# Side-chain replacements in a nanobody against Arabidopsis MIRO3

An arginine projecting from a helix, flanked by acidic residues and close to a hydrophobic patch, marked the site on mitochondrial Rho GTPase 3 (MIRO3) of Arabidopsis thaliana. All structures and binding outcomes here were predicted, and experiments might show otherwise.

Target sequence: RKVVQCFVFGPKNAGKSALLNQFIGRSYDDDSNNNNGSTDEHYAVNMVKEPGVISDTDKTLVLKEVRIKDDGFMLSKEALAACDVAIFIYDSSDEYSWNRAVDMLAEVATIAKDSGYVFPCLMVAAKTDLDPFPVAIQESTRVTQDIGIDAPIPISSKLGDVSNLFRKILTAAEN

Starting nanobody: QLQLQESGPGLVKPSETLSLTCTVSGGSISSGSYYWGWIRQPPGKGLEWIGHIWYSGRTYYNPSLKSRVTISVDTSKNQFSLKLSSVTAADTAVYYCAREGIFGDWFDSRGQGTLVTVSS

Backbone model:
């Protein structure tokens, strides 16, 4: 049985805490407005099982919500040593949220490259039940193609294919 | 030990451009881990985010202000600046420069603030 460490990045109110709650089966009223840049790390742990698959292929997925520390914490290379997959969640209705997630991805990629780490990065378009910001599809397609990653994976804040996201995370980690 | 210090005129005439500079000491603005930004607080009101800049020159502005705002960075002087054009009395406020971590959701350092009054 393998444990996969997935680091969850994204700006405030993009849906990080809601995703972690959906992963353990809790209802969440919206992304947390109390997520105000706390230095605490939040984890969600569950097994991911595919229908019809023998139990020896079950995997433990750990979602770790990454938050900045109060002292102007920089994301350290030591913190990334445990990362098997990084995901970058943005609010698909909010262009600022998208831009911030792209900046986070660029910096994580820089730190990883400088440290010799290689792990896949995935973009996650949250709140797809809301109207996307103007040019959201065109912009996300262009940027993900330019940096060589898959198009953003959509999820809804209310009901969704979060199981599809978790399976895609595990598939990415196999590399 | 990071310090941020606002400088610029305290009085600006209506329709002119408000111009402020933030000088950073005890740290470098060339890091990719931080945005460098401006916030303001009009008298008796809450804080309003104006915008910020990443060391690469990429800017993000409050949509309500973006047509009048320019934020720039001068890494050789370890400074960044704000220009707000076509000011009115509504732009009277205490202006703060601030550092914001790109992985966080709040400002982790800011200056003491400088009052800018828009008056004829």
């Amino acid at each position: 049985r393998k444990v996969v460490q997935c680091f969850v990045f994204g700006p405030k109110n993009a849906g990080k805490s809601a995703l972690l709650n959906q992963f353990i089966g809790r209802s969440y009223d919206d992304d947390s407005n109390n997520n105000n840049g706390s230095t605490d790390e939040h984890y969600a742990v569950n097994m991911v099982k595919e229908p019809g698959v023998i139990s020896d292929t079950d995997k433990t997925l750990v979602l770790k919500e990454v938050r900045i520390k109060d002292d102007g914490f920089m994301l350290s290379k030591e913190a990334l040593a445990a990362c098997d997959v990084a995901i970058f969640i943005y609010d698909s209705s909010d262009e600022y949220s998208w831009n911030r997630a792209v900046d986070m991805l660029a910096e994580v990629a820089t730190i990883a490259k400088d440290s010799g780490y290689v792990f896949p990065c995935l973009m996650v378009a949250a709140k797809t039940d809301l109207d996307p910001f103007p040019v959201a599809i065109q912009e996300s397609t262009r940027v993900t193609q330019d940096i060589g990653i898959d198009a953003p994976i959509p999820i809804s804040s209310k009901l969704g294919d979060v199981s599809n996201l978790f399976r895609k995370i595990l598939t990415a980690a196999e590399n | 030990q990071l310090q941020l210090q606002e400088s610029g005129p305290g009085l600006v005439k209506p329709s002119e451009t408000l111009s402020l500079t933030c000088t950073v000491s005890g740290g470098s603005i060339s890091s990719g881990s931080y945005y460098w930004g401006w916030i303001r607080q009009p008298p008796g009101k809450g804080l309003e985010w104006i915008g910020h800049i990443w060391y690469s020159g990429r800017t993000y502005y409050n949509p309500s202000l973006k047509s009048r705002v320019t934020i720039s960075v001068d890494t050789s002087k370890n400074q960044f600046s704000l220009k707000l054009s076509s000011v009115t009395a509504a732009d009277t406020a205490v202006y703060y420069c601030a550092r914001e971590g790109i992985f966080g959701d709040w400002f982790d350092s800011r200056g003491q603030g400088t009052l800018v009054t828009v008056s004829s």

Numbering runs sequentially along each chain, without an antibody scheme. Initially, the binder's CDR1 and CDR2 met target D103, while CDR3 gathered around target R100.

## F to M at position 103

This CDR3 replacement probably reduced predicted binding and was dropped. The phenylalanine had nestled among target F9, I68, L75, M104, E107 and V108, whereas the variant could not be placed reliably. Flexible methionine may have filled this largely hydrophobic pocket less well.

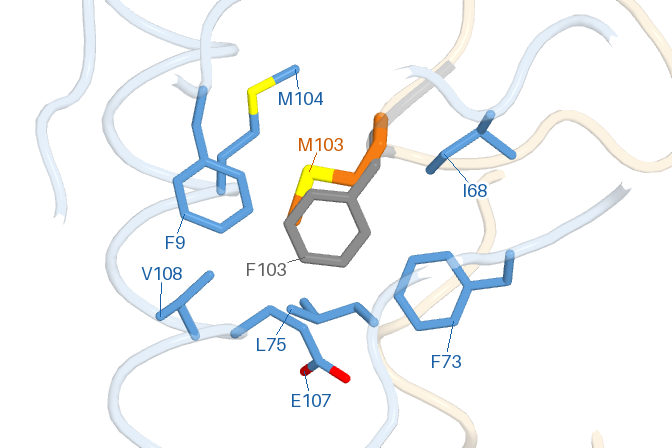
F to M at position 103 near target F9, M104 and V108, with the old side chain gray, the new orange and target residues blue. The close-ups each come from a single predicted structure, whose polar contacts are dashed; a bond that most other predictions lack is treated as absent in the text.

## F to W at position 103 and W to Y at 106

Predicted binding was unchanged, so the starting design stayed. Binder W103 retained the pocket contacts except target V108. Also in CDR3, Y106 gained hydrogen bonds to the backbone of target D70, D71 and G72, without net benefit.

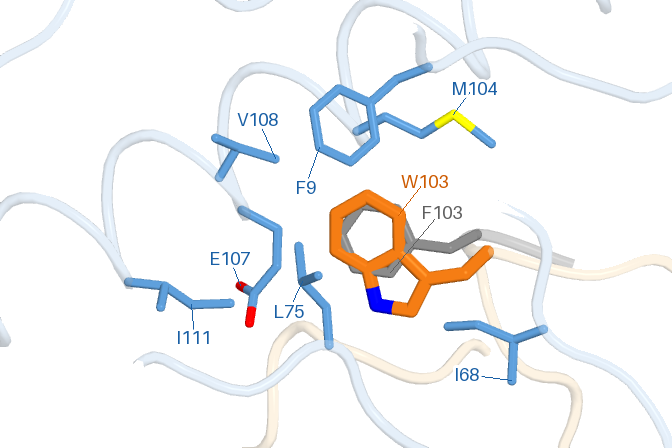
F to W at position 103 among target F9, L75 and M104.

## S to V at position 33

The variant ranked lower and was discarded. The CDR1 serine had touched target M74 and hydrogen-bonded to E107. Valine cannot make that side-chain bond, a plausible cause, although the new pose was uncertain.

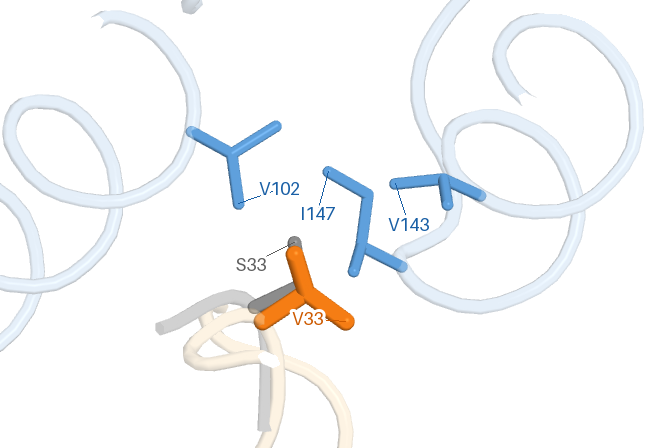
S to V at position 33 near target V102, V143 and I147, with the old binder overlaid on the new pose.

## G to T at position 101 and G to D at 104

Predicted binding improved greatly, making this the best design so far. Both CDR3 glycines had bonded to target R100 through their backbones. Their replacements instead lay against target I68, with binder D104 hydrogen-bonding to its backbone, while binder Y35 gained a bond to target R100. Removing two glycines may also have stiffened the loop.

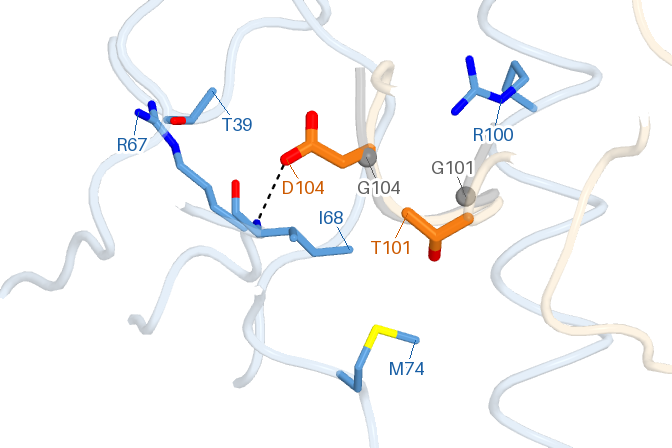
G to T at position 101 and G to D at 104 near target I68 and R100.

## D to E at position 105, W to Y at 106 and S to Y at 109

These CDR3 replacements left predicted binding unchanged and were not kept. The longer E105 preserved a salt bridge to target R100 and reached P11 and the K12 backbone. Binder Y106 lost contact with target I68, perhaps offsetting that gain, and binder Y109 only grazed target D70.

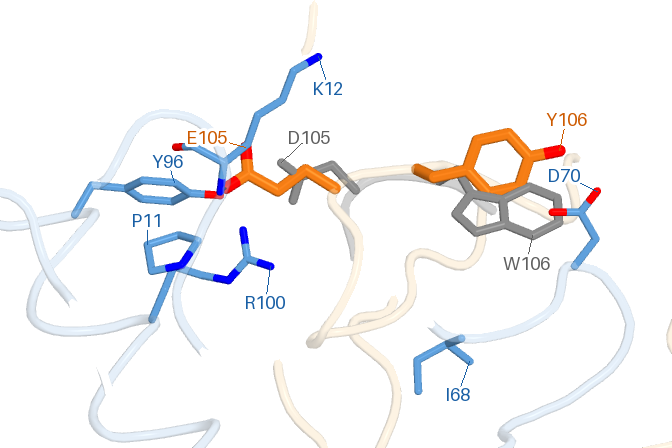
D to E at position 105 and W to Y at 106 near target K12, D70 and R100.

## D to Y at position 105 and W to Y at 106

This pair ranked lower and was set aside. Binder Y105 made a hydrogen bond to target R100 in place of the salt bridge, and binder position 106 shifted from target I68 and D70 to K69. Losing the charge pair may have contributed.

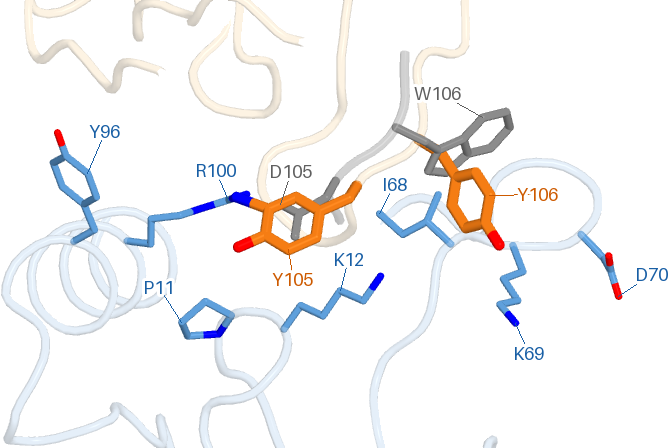
D to Y at position 105 and W to Y at 106 near target K12, K69 and R100.

## H to W at position 52, W to K at 54, I to E at 102 and D to F at 104

Predicted binding was sharply reduced, and nothing was kept. In CDR2, W54 had rested on target D103; in CDR3, I102 had met target M104 and E107. Glutamate might be repelled there, but without a dependable pose the cause remained unresolved.

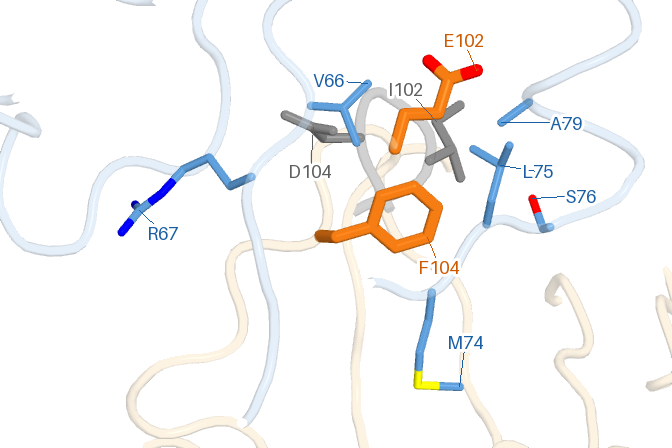
I to E at position 102 and D to F at 104 near target R67 and M74, with the old binder overlaid on the new pose.

## G to N at position 32, Y to F at 34, W to N at 54, R to K at 58 and D to Q at 104

The variant ranked far lower and was rejected. Its placement was uncertain. Binder W54 and R58 had supplied packing and a salt bridge at target D103, which asparagine and lysine may not have reproduced.

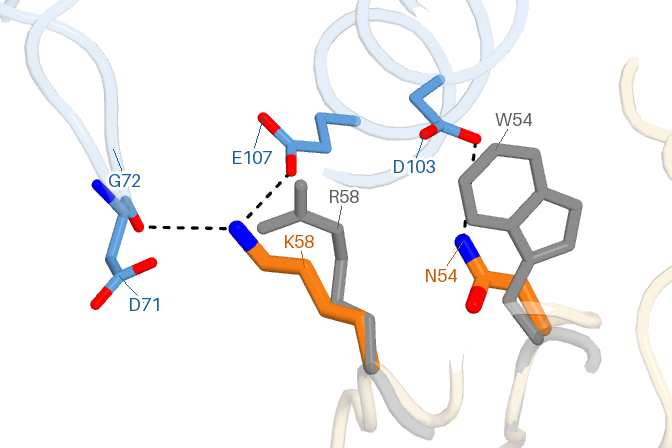
W to N at position 54 and R to K at 58 with target D103 and E107, the old binder overlaid on the new pose.

## G to S at position 37, S to N at 67, T to R at 101, W to Y at 106 and S to Y at 109

Predicted binding improved, and all five replacements were carried forward. Where threonine had simply touched target I68, the longer arginine hydrogen-bonded to the I68 backbone, reached target M74 and bonded to target R100 through its own backbone. The other new residues, including framework N67, made no lasting contact, though indirect effects remained possible.

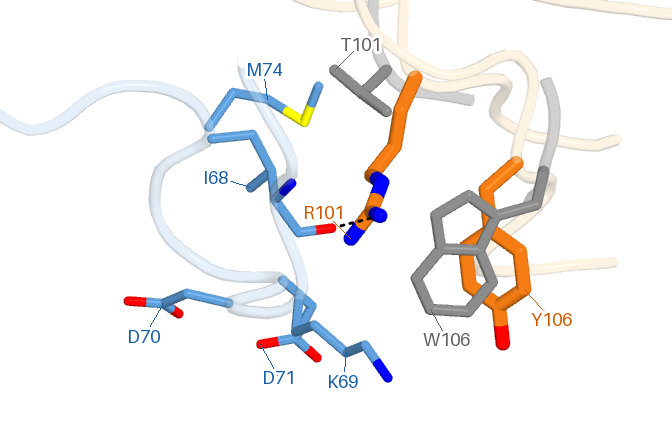
T to R at position 101 and W to Y at 106 near target I68, D70 and M74.

## R to T at position 101, Y to A at 106 and Y to I at 109

This combination ranked lower and was not adopted. Threonine lost the hydrogen bond to target I68 and the contact with M74. Binder positions 106 and 109 stayed off the target, suggesting that the arginine mattered.

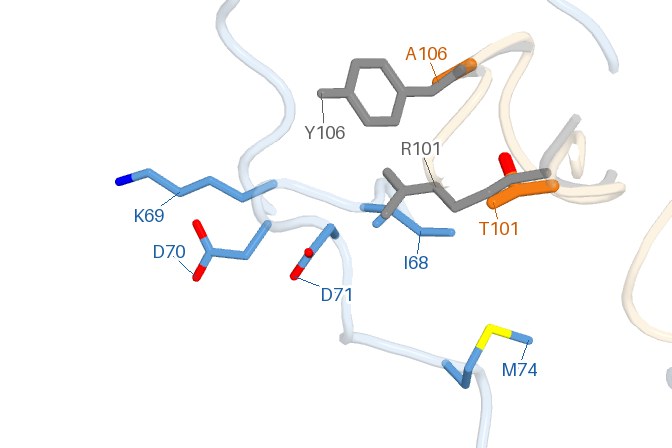
R to T at position 101 and Y to A at 106 near target I68 and M74.

## S to K at position 31, D to E at 104, D to E at 105 and Y to S at 109

The variant ranked higher and became the best design so far. Binder E105 kept the salt bridge to target R100 while adding contact with P11 and hydrogen bonds to K12. Binder E104 only brushed the target, and K31 and S109 had no stable contact. Glutamate's reach may have helped, although E105 had earlier appeared in a neutral combination.

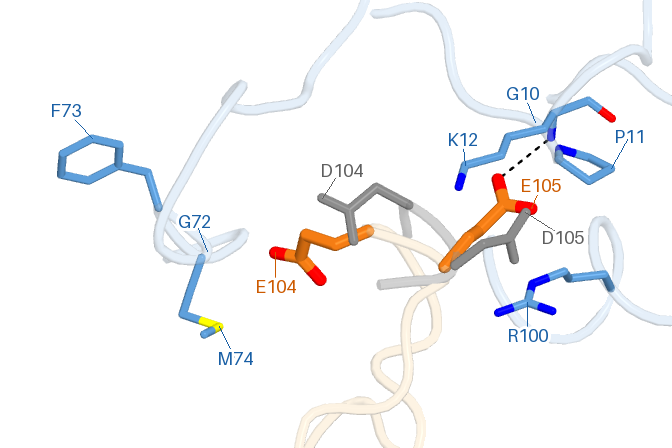
D to E at positions 104 and 105 near target P11, K12 and R100.

## K to S at position 31 and E to M at 104

Predicted binding was greatly reduced, so both were dropped. Binder position 31 remained off the target, while the methionine gained packing against target R67, I68 and F73. Binder R58 lost its bond to the target N99 backbone, but the contacts did not clearly explain so large a decline.

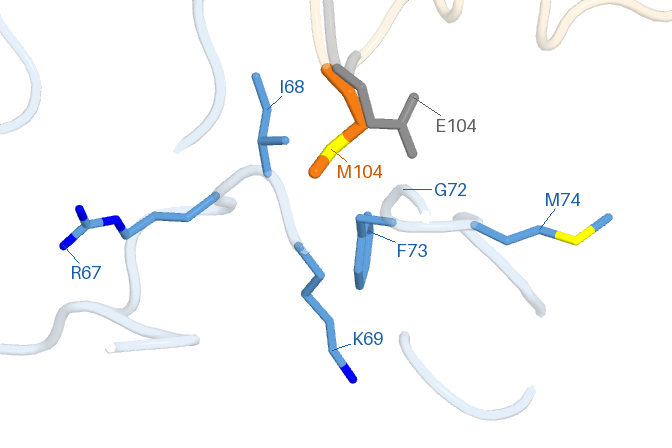
E to M at position 104 near target R67, I68 and F73.

## K to S at position 31, F to Y at 103 and Y to E at 106

These replacements ranked lower and were not retained. Binder Y103 gained target I68 but lost E107 and V108, and binder S33 lost its bond to target E107. The other two positions made little contact, so the pocket may have accommodated the added hydroxyl poorly.

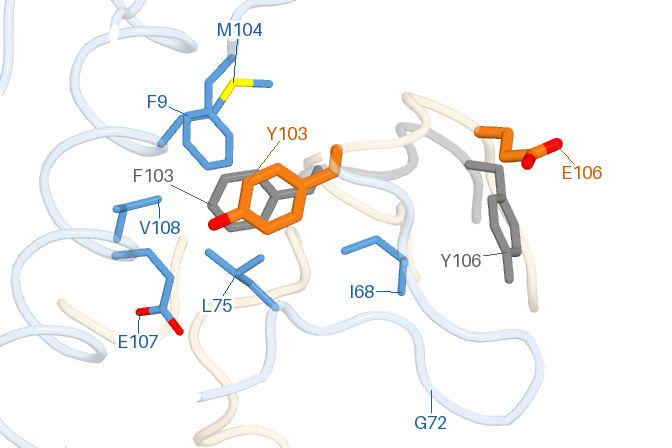
F to Y at position 103 and Y to E at 106 near target F9, G72 and M104.

## S to G at position 33, Y to D at 35 and Y to W at 60

The variant ranked far lower and was discarded. No reliable pose emerged. Binder S33 and Y35 had hydrogen-bonded to target E107 and D103, respectively, and binder Y60 had covered target E95, Y96 and N99. An aspartate facing target D103 could have added repulsion.

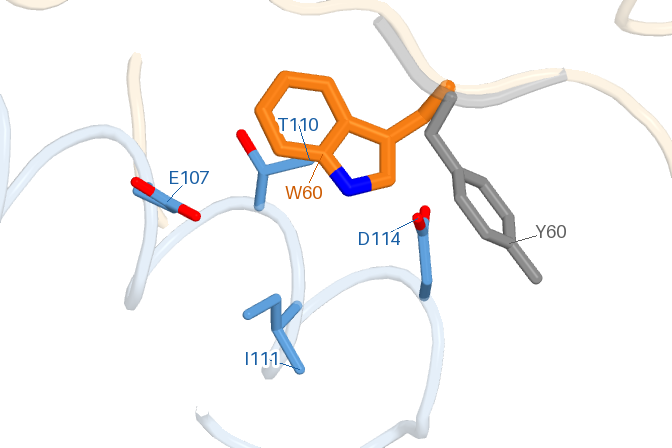
Y to W at position 60 near target E107, T110 and I111, with the old binder overlaid on the new pose.

## W to H at position 54, E to K at 100, F to Q at 103 and E to W at 105

A large reduction in predicted binding ruled out this set. It removed both acids paired with target R100 and made the pocket-filling residue polar. Either could have been costly, but the complex was too uncertain to interpret.

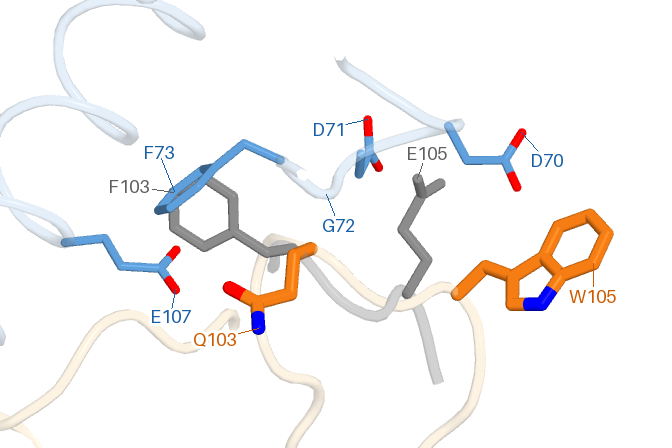
F to Q at position 103 and E to W at 105 near target D70 and F73, with the old binder overlaid on the new pose.

## K to S at position 31, Y to F at 34, I to M at 102 and Y to E at 106

Predicted binding improved, and the set was kept. Binder M102 preserved the backbone bond to target R100 and added packing along D103, M104 and E107. In CDR1, F34 met target M74, where tyrosine had lacked a stable contact. Binder S31 and E106 stayed clear, so added packing was the likelier explanation.

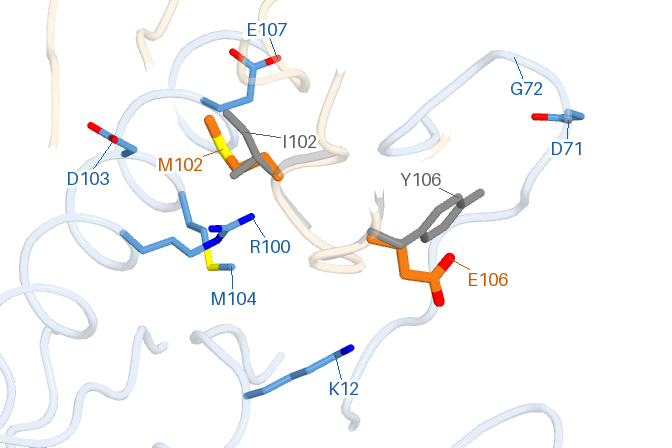
I to M at position 102 and Y to E at 106 near target R100, M104 and E107.

## E to F at position 105

This single replacement ranked far lower and was rejected. Phenylalanine still lay against target P11, K12 and R100 and added M104, but lost the K12 backbone bond. Binder W49 and H52 also lost packing on target Y96. The basic surroundings apparently favored a carboxylate over a ring.

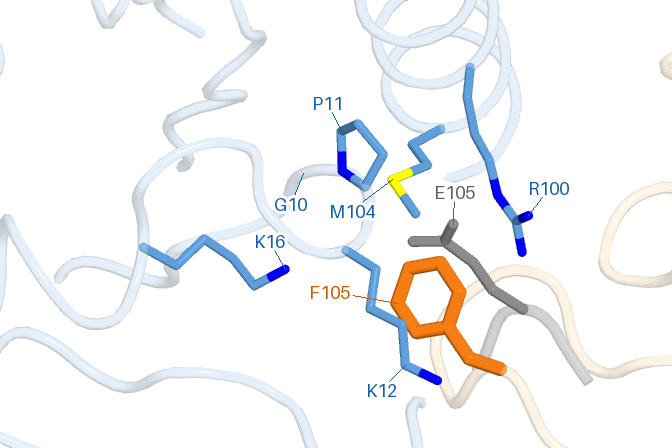
E to F at position 105 near target P11, K12 and R100.

## The final design and what the target favored

The variant that introduced F34 and M102 was best overall, ranking far higher than the start, with a confidently predicted interface. It also differed from the start by S37, N67, R101, E104, E105 and E106.

Final nanobody: QLQLQESGPGLVKPSETLSLTCTVSGGSISSGSFYWSWIRQPPGKGLEWIGHIWYSGRTYYNPSLKNRVTISVDTSKNQFSLKLSSVTAADTAVYYCARERMFEEEFDSRGQGTLVTVSS

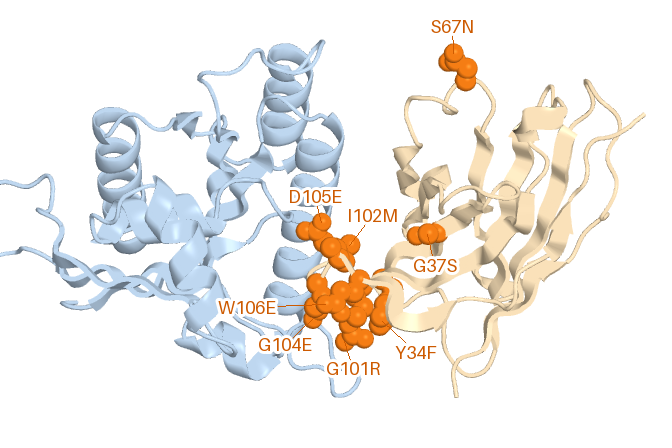
The final complex, with the target pale blue, the binder pale orange and side chains differing from the start as orange spheres.

The predictions favored phenylalanine at binder position 103, against target F9, M104 and V108, and acids at 100 and 105, near target R100 and K12. Combined replacements also supported a long hydrogen-bond donor at 101, methionine at 102, phenylalanine at 34 and an acid at 104. Along the helix, the best design retained binder S33 bonded to target E107, binder Y35, W54 and R58 around target D103, and binder W49, H52 and Y60 on target Y96.

The predictions argued against valine at 33 and aromatic residues at 105. Less directly, they disfavored uncharged replacements of the acid at 104 and wholesale changes around target D103. At binder position 103, only tryptophan appeared tolerated among the alternatives tried. Extra hydrophobic contact was not enough where it came at the cost of a CDR3 acid.